# Side-chain requirements of a nanobody against NirD

The target is NirD, the small subunit of nitrite reductase from Aeromonas: MKDDKDGTQLCGQWHRVCELAALPEQAGRSAWLEGRVLALFRLGEHVYALDGVDPLAGVAVLGRGLVGDAGGEPVVASPLYKQRYALMDGRCLDDPALSVACWPVRLEGSEVWVQLG

The starting binder is a 120-residue nanobody: QVQLVESGGGLVQAGGSLRLSCAASGFIENIGMVNWFRRAPGKEREFVAAIRWSDGSAFYTDSVQGRFTISRDHAKNTVSLQMNSLRPEDTAVYYCAAEVPEGTLFYDYWGQGTRVTVSA

Co-folded model of the target and the binder:
């Protein structure tokens, strides 16, 4: 039996995005992948992937946000409205009604891979 | 190979106006967002304004809304920032940044900055 309505999102495909060296340390970079703009953030050996669209403005600017720390949690502040989004899960720290999509990332040697779907 | 040059900075008294300009060379296709950022002495860079090159949609940080206007000129390949009702707290180096796609990634190209000083 096929369960297309909800289960297939858990089987999303991994996509190679870029070399790790192409991502700036402690900052973000936007990427175009499978019809959407992502925001990739590199903090040391960790890379995070969020939707690139700032949900307040509907504009793909989140990859240019300021990376910071909120109580030990890595965040990015939107460049337009300064709302802070947690890099680990995409929730907005300043408005519980807001969030951005967050996707799993893995490193394969020097390559960054993101799971979409 | 993409170069951005800001101009129009200077010294102005509070309440005055300045117009900053950002001229692009080395490319004109597929520019995404063009932004102005500023860095005040001893502070981190902050966003000021953005314009989508394709349709001219403009966005501003709250502290400049109603005082600053960002615009684009396709014929001159420039983005301008008209700054009115300037305040001492607007004193900063202003940077222009453009979003250029290269492969899967979008790269930000930055100008060298233009200094704005607003005296009381």
């Amino acid at each position: 039996m096929k369960d297309d309505k909800d289960g297939t999102q858990l089987c999303g495909q991994w996509h190679r995005v870029c070399e790790l060296a192409a991502l700036p340390e402690q900052a973000g970079r936007s990427a175009w992948l499978e019809g959407r703009v992502l925001a990739l953030f590199r903090l040391g050996e960790h890379v995070y992937a969020l939707d690139g669209v700032d949900p307040l403005a509907g504009v793909a600017v989140l990859g240019r946000g300021l990376v910071g720390d909120a109580g030990g949690e890595p965040v990015v502040a939107s460049p337009l409205y300064k709302q802070r989004y947690a890099l680990m899960d995409g929730r907005c720290l300043d408005d519980p009604a807001l969030s951005v999509a967050c996707w799993p990332v893995r490193l394969e040697g020097s390559e960054v891979w993101v799971q979409l779907g | 190979q993409v170069q951005l040059v800001e101009s129009g900075g200077g010294l102005v008294q509070a309440g005055g106006s300045l117009r900053l300009s950002c001229a692009a060379s080395g490319f004109i296709e597929n520019i995404g967002m063009v932004n102005w950022f500023r860095r005040a002495p001893g502070k981190e860079r902050e966003f000021v304004a953005a314009i989508r090159w394709s349709d001219g949609s403009a966005f501003y940080t709250d502290s400049v809304q109603g005082r600053f206007t960002i615009s684009r000129d396709h014929a001159k390949n420039t983005v301008s920032l008209q700054m009115n009702s300037l305040r001492p707290e607007d004193t900063a180096v202003y940077y222009c940044a453009a979003e250029v796609p290269e492969g899967t990634l979008f790269y930000d190209y930055w100008g060298q900055g233009t200094r704005v000083t607003v005296s009381a």

The site combines NirD strand residues, including Val17, Cys18 and Arg29 to Trp32, with loop residues Val59 and Leu80 and helical Arg64. The nanobody's CDR3 forms backbone hydrogen bonds to the strand region, while CDR1, CDR2 and the framework meet the loops.

Numbering is sequential along each chain, and residues belong to the nanobody unless assigned to the target. All structures and binding outcomes here are computed predictions, not measurements. Each design is compared with the current lead, initially the starting nanobody.

## Thr104→Ser

Thr104 in CDR3 rests against target Val17 and shares a backbone hydrogen bond with target Trp32. With serine, predicted binding is essentially unchanged, and the mutation is dropped. Both interactions survive, suggesting that threonine's methyl group matters little, although CDR1 loses contacts with target Val59 and Arg64.

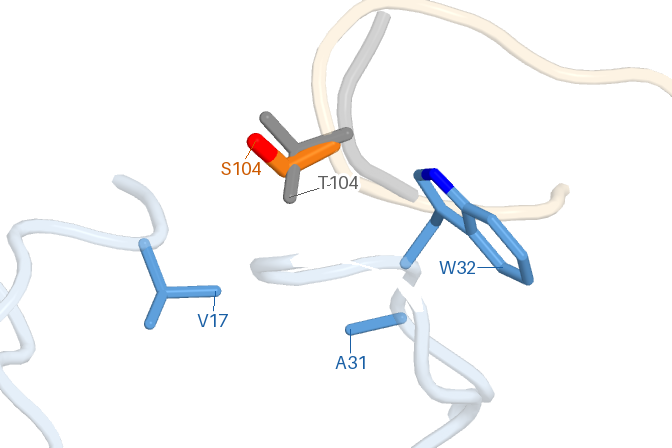
Thr104→Ser, with the old side chain gray, the new one orange, and target Val17, Ala31 and Trp32 blue. These views use one predicted model apiece and draw its polar contacts as dashes; only those that persist from model to model count as bonds in the text.

## Phe106→Lys

Phe106 in CDR3 covers target Ser30 and Ala31, pairing its backbone with the former. The calculation disfavors lysine. No reliable complex emerges, perhaps because a flexible, charged chain cannot replace the ring's flat surface.

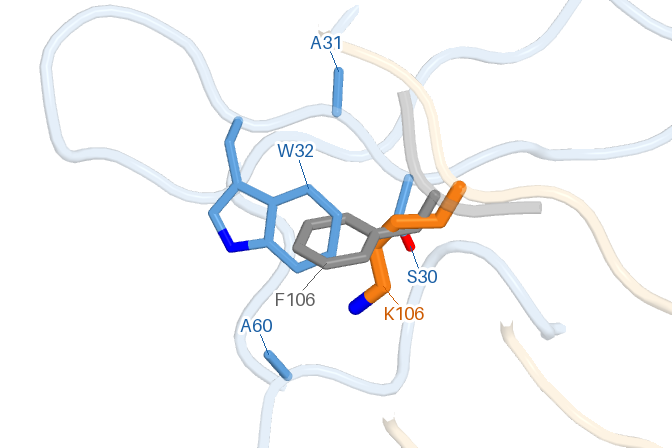
Phe106→Lys beside target Ser30, Ala31 and Trp32.

## Asp108→Ser

Asp108 in CDR3 only grazes target Arg64. Serine is neither favored nor disfavored, so aspartate stays. The contact remains marginal, which may explain the indifference, and Asn35 loses its packing against that arginine.

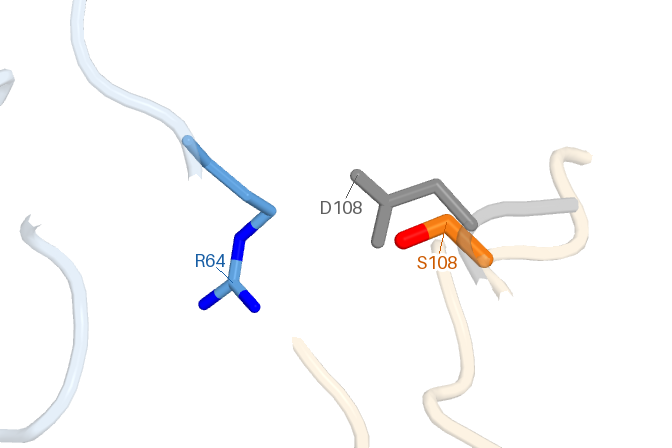
Asp108→Ser near target Arg64.

## Tyr107→Asp and Asp108→Tyr

In CDR3, Tyr107 lies against target Arg29, while Asp108 skims target Arg64. Exchanging them is expected to give a weaker binder. The binding mode becomes uncertain; lost aromatic packing and the added bulk next door are both possible causes.

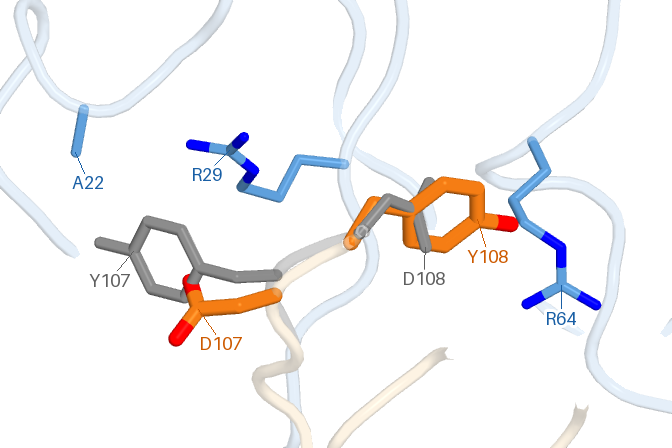
Tyr107→Asp and Asp108→Tyr, laid onto the earlier pose, with target Arg29 and Arg64.

## Arg52→Leu and Leu105→Tyr

Arg52 in CDR2 brushes target Gly58 and Val59, and Leu105 in CDR3 nestles among target Cys18, Arg29 and Ala31. This pair is disfavored by the calculation, which cannot place the nanobody reliably. Tyrosine may be too large for leucine's niche, but neither mutation is isolated.

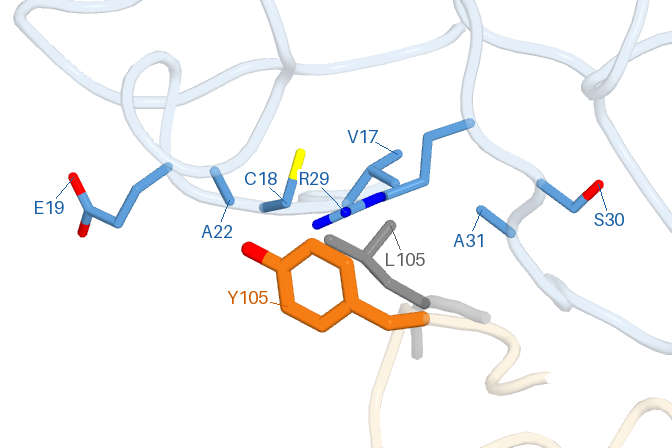
Leu105→Tyr among target Cys18, Arg29 and Ala31.

## Asn35→Asp and Leu105→Asp

Asn35 in CDR1 contacts target Arg64, and Leu105 occupies the niche beside target Cys18. With aspartate at both, a weaker binder is expected. No dependable structure results. Despite nearby target arginines, burying a carboxylate in place of leucine is probably costly.

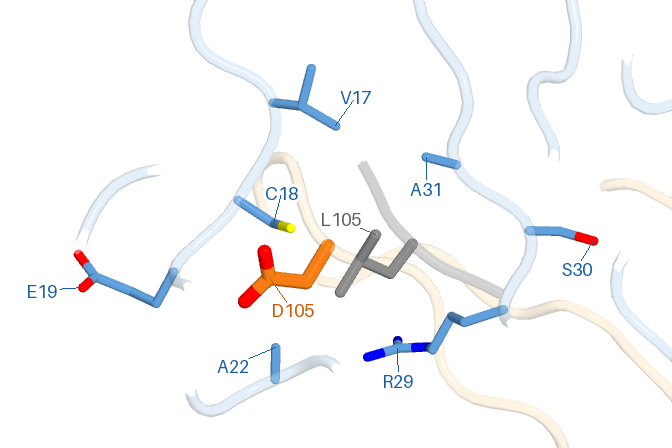
Leu105→Asp with target Cys18, Arg29 and Ala31.

## Thr104→Lys

Lysine replaces the threonine that meets target Val17 and Trp32. The calculation favors this design, which becomes the current lead. Lys104 keeps both interactions, reaches target Leu33 and hydrogen-bonds to the backbone of target Arg16. Framework Phe37 also gains contact with target Arg64. The longer chain plausibly helps by covering more of the strands.

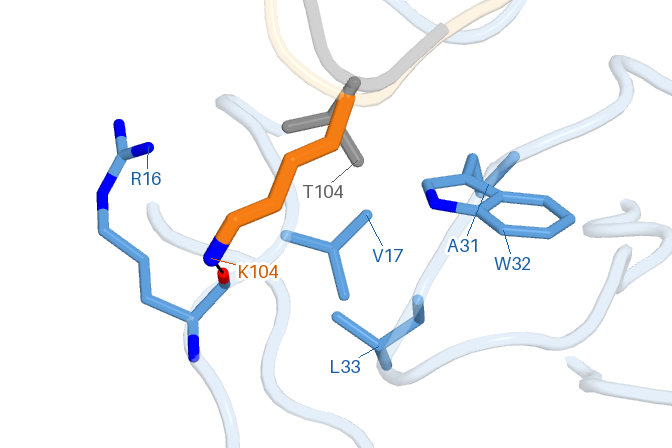
Thr104→Lys alongside target Arg16, Val17, Trp32 and Leu33.

## Phe59→Trp and Glu99→Asp

Phe59 in CDR2 sits on target Val59, while Glu99 in CDR3 now only skirts target Ser30, Ala60 and Arg64. The double mutant is expected to bind about equally well and is not retained. Trp59 keeps the valine contact and Asp99 forms a salt bridge with target Arg64, but Phe37 loses its packing there, possibly offsetting any gain.

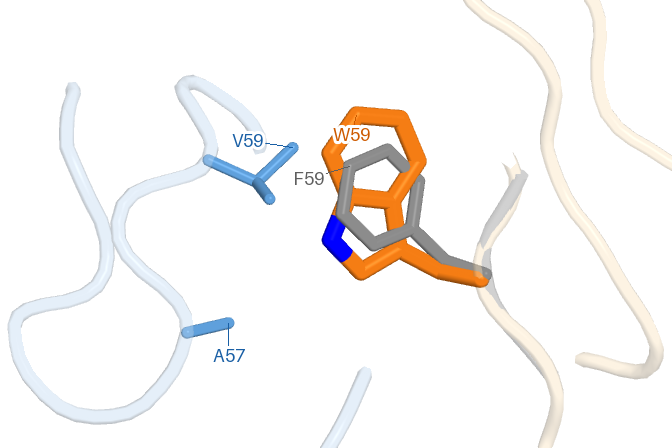
Phe59→Trp by target Ala57 and Val59, with the old binder laid onto the new pose.

## Lys104→Tyr and Phe106→Ser

Lys104 engages target Arg16, Val17, Trp32 and Leu33, and Phe106 now spans target Ser30 to Trp32. Replacing both is strongly disfavored by the calculation. The complex is poorly defined. Losing the phenyl ring is a likely contributor, given Phe106→Lys, though tyrosine may add to the damage.

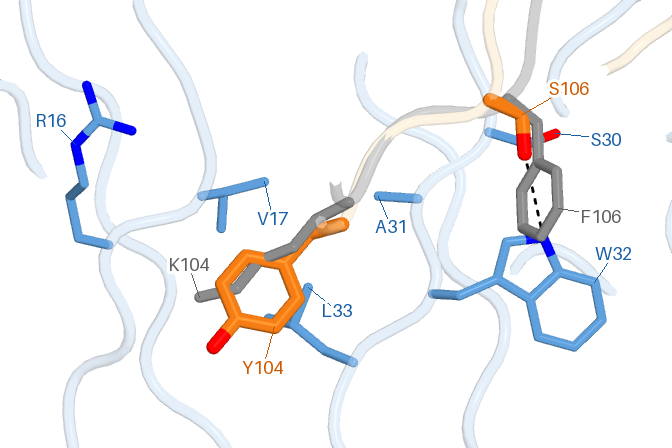
Lys104→Tyr and Phe106→Ser along target Arg16, Val17 and Ser30 to Leu33.

## Glu99→Trp

Glu99 lies at the margins of target Ser30, Ala60 and Arg64. The tryptophan variant is expected to be a weaker binder and has no trustworthy placement. Since aspartate appears tolerated, added bulk or lost negative charge may be responsible.

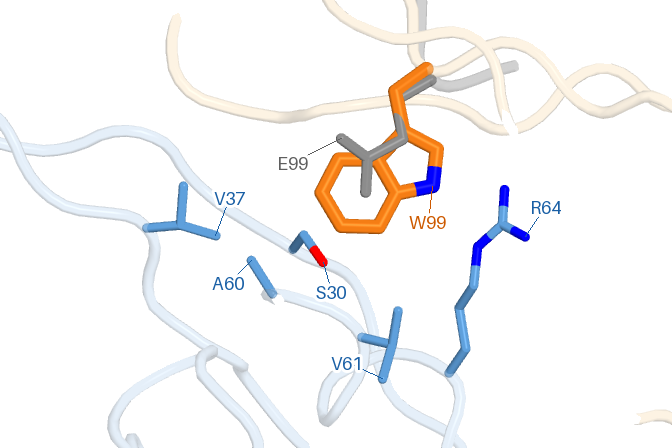
Glu99→Trp amid target Ser30, Ala60, Val61 and Arg64.

## Asn35→Gln and Lys104→Leu

Asn35 now scarcely reaches target Arg64, whereas Lys104 bonds to target Arg16. The calculation has no clear preference, and the current lead stands. Gln35 packs against target Arg64; Leu104 retains target Val17 and Trp32 but releases target Arg16 and Leu33. Either glutamine compensates or lysine's extra contacts are dispensable.

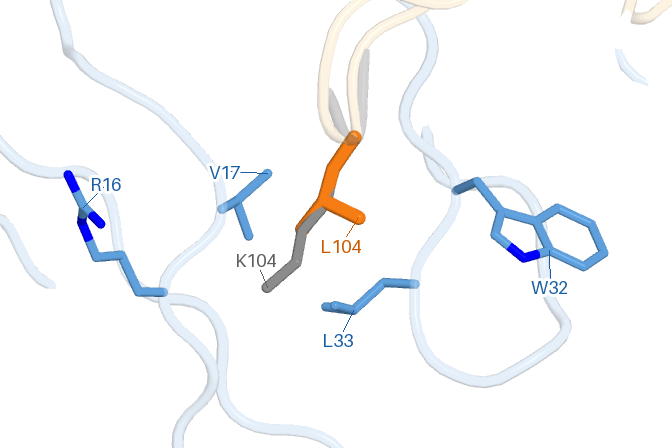
Lys104→Leu with target Arg16, Val17, Trp32 and Leu33.

## Phe106→Tyr

This mutation adds a hydroxyl to the ring covering target Ser30, Ala31 and Trp32. Expected binding stays level, so phenylalanine remains. Tyr106 preserves the backbone bond and the packing, except on target Ala31, suggesting that the aromatic ring is what counts.

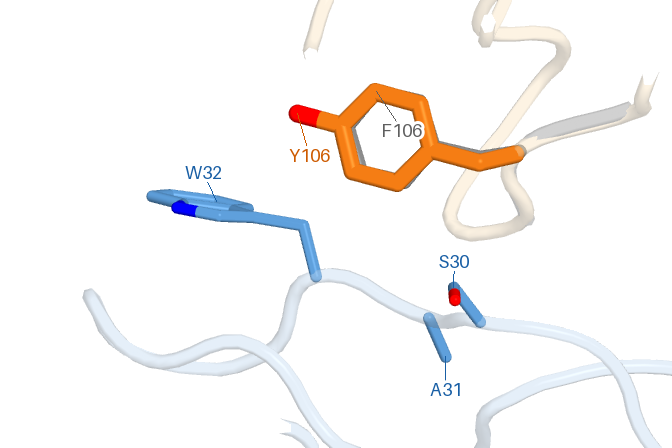
Phe106→Tyr over target Ser30, Ala31 and Trp32.

## Met33→Arg and Val34→Met

In CDR1, Met33 leans on target Val59, while Val34 has no persistent target partner. The pair is expected to give a stronger binder and joins the current lead. Arg33 only brushes target Val59 and Ala60, and Met34 stays uninvolved, so local contacts do not explain the gain. New packing of Glu44 on target Leu66 and Asp62 on target Tyr81 may reflect a shifted fit.

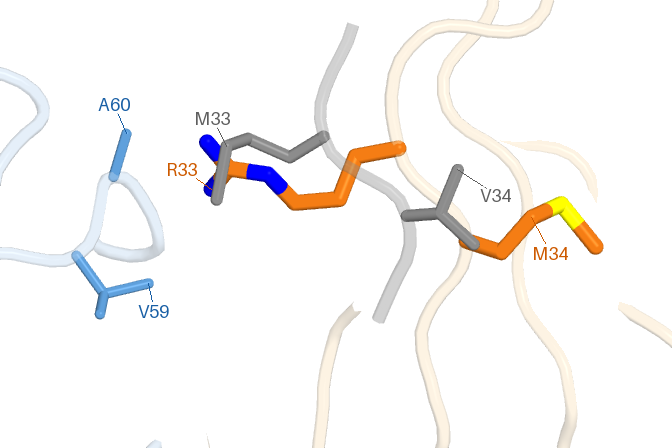
Met33→Arg and Val34→Met near target Val59 and Ala60.

## Leu105→Met and Phe106→Lys

Together, Leu105 and Phe106 cover target Cys18 and Arg29 to Trp32. The calculation heavily disfavors their replacement and finds no convincing complex. Lysine is already unfavorable alone, so methionine's share is unknown.

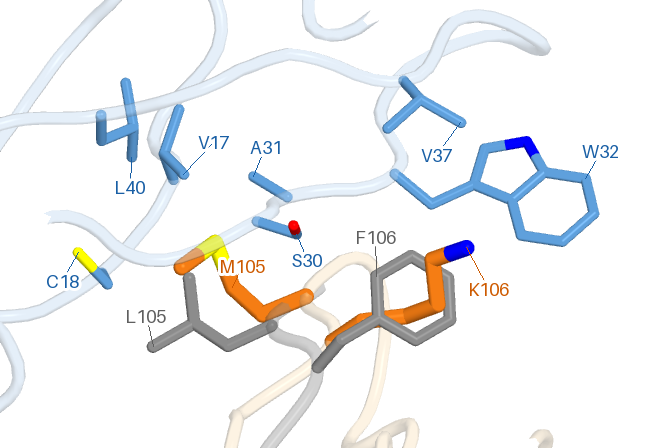
Leu105→Met and Phe106→Lys facing target Cys18 and Ser30 to Trp32.

## Leu105→Thr

Here only the leucine among target Cys18, Arg29 and Ala31 changes. A much weaker binder is expected, with no settled orientation. Shorter and more polar, threonine probably fills the niche poorly.

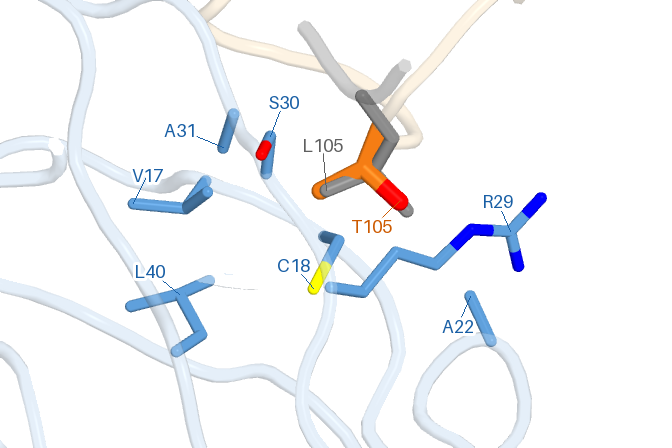
Leu105→Thr among target Cys18, Arg29, Ala31 and Leu40.

## Pro101→Leu

Pro101 in CDR3 makes no lasting target contact. Leucine is favored by the calculation and carried forward. It packs against target Trp32, while Glu44 loses target Leu66. Hydrophobic contact with the indole is a plausible cause, although removing proline may also relax the loop.

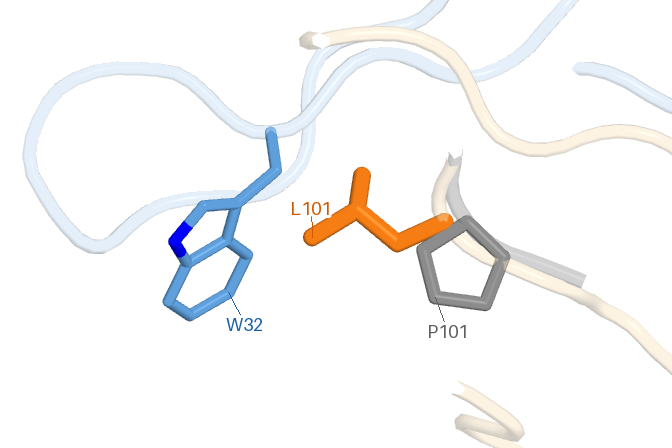
Pro101→Leu next to target Trp32.

## Arg52→Ser and Gly103→Asp

Neither Arg52 in CDR2 nor Gly103 in CDR3 consistently touches NirD in the current lead. This design is expected to be a stronger binder, and both mutations are kept. Ser52 still lacks a steady partner, and Asp103 merely grazes target Arg16 and Val17, so contacts explain little. Reduced positive charge might suit this arginine-rich site.

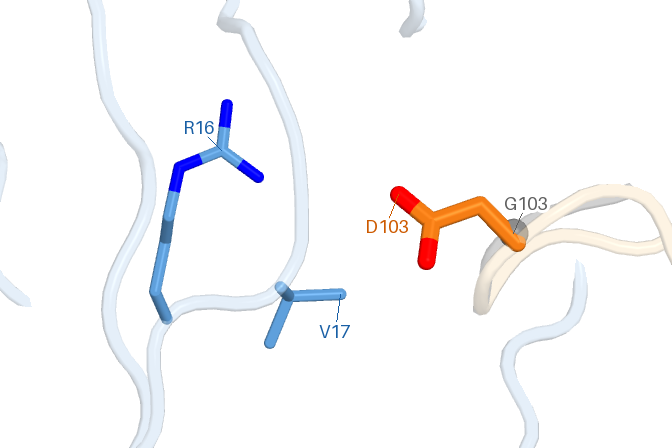
Gly103→Asp near target Arg16 and Val17.

## The final design

The best design combines Met33→Arg, Val34→Met, Arg52→Ser, Pro101→Leu, Gly103→Asp and Thr104→Lys. Its interface is confidently predicted, and the calculation favors it far above the starting nanobody.

Its sequence is: QVQLVESGGGLVQAGGSLRLSCAASGFIENIGRMNWFRRAPGKEREFVAAISWSDGSAFYTDSVQGRFTISRDHAKNTVSLQMNSLRPEDTAVYYCAAEVLEDKLFYDYWGQGTRVTVSA

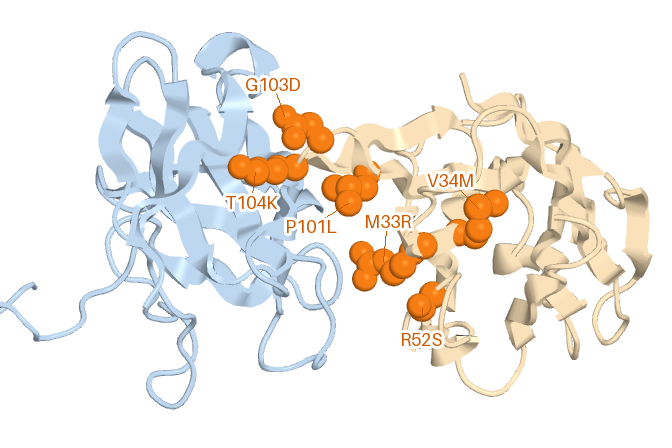
The final complex, with NirD pale blue, the nanobody pale orange and mutated side chains as orange spheres.

## What NirD asks of a binder

The predictions favor a CDR3 whose backbone at positions 104 and 106 pairs with target Trp32 and Ser30. They prefer leucine at 105, phenylalanine or tyrosine at 106, lysine or possibly leucine at 104, and leucine at 101 against target Trp32.

Around this core in the final model, Tyr107 meets target Arg29, Phe47 and Phe59 cover the hydrophobic loops, and Arg33 bonds to the backbone of target Ala60. Target Arg64 receives packing from Phe37 and salt bridges from Glu99 and Asp108, which may offset the like charge of nearby Arg33. Of these acids, Asp108 appears replaceable, at least in the starting nanobody.

The clearest choices to avoid are threonine at 105, lysine at 106 and tryptophan at 99. Paired mutations also caution, less decisively, against charged or bulky residues at 105 and against removing the aromatic ring at 106 or 107.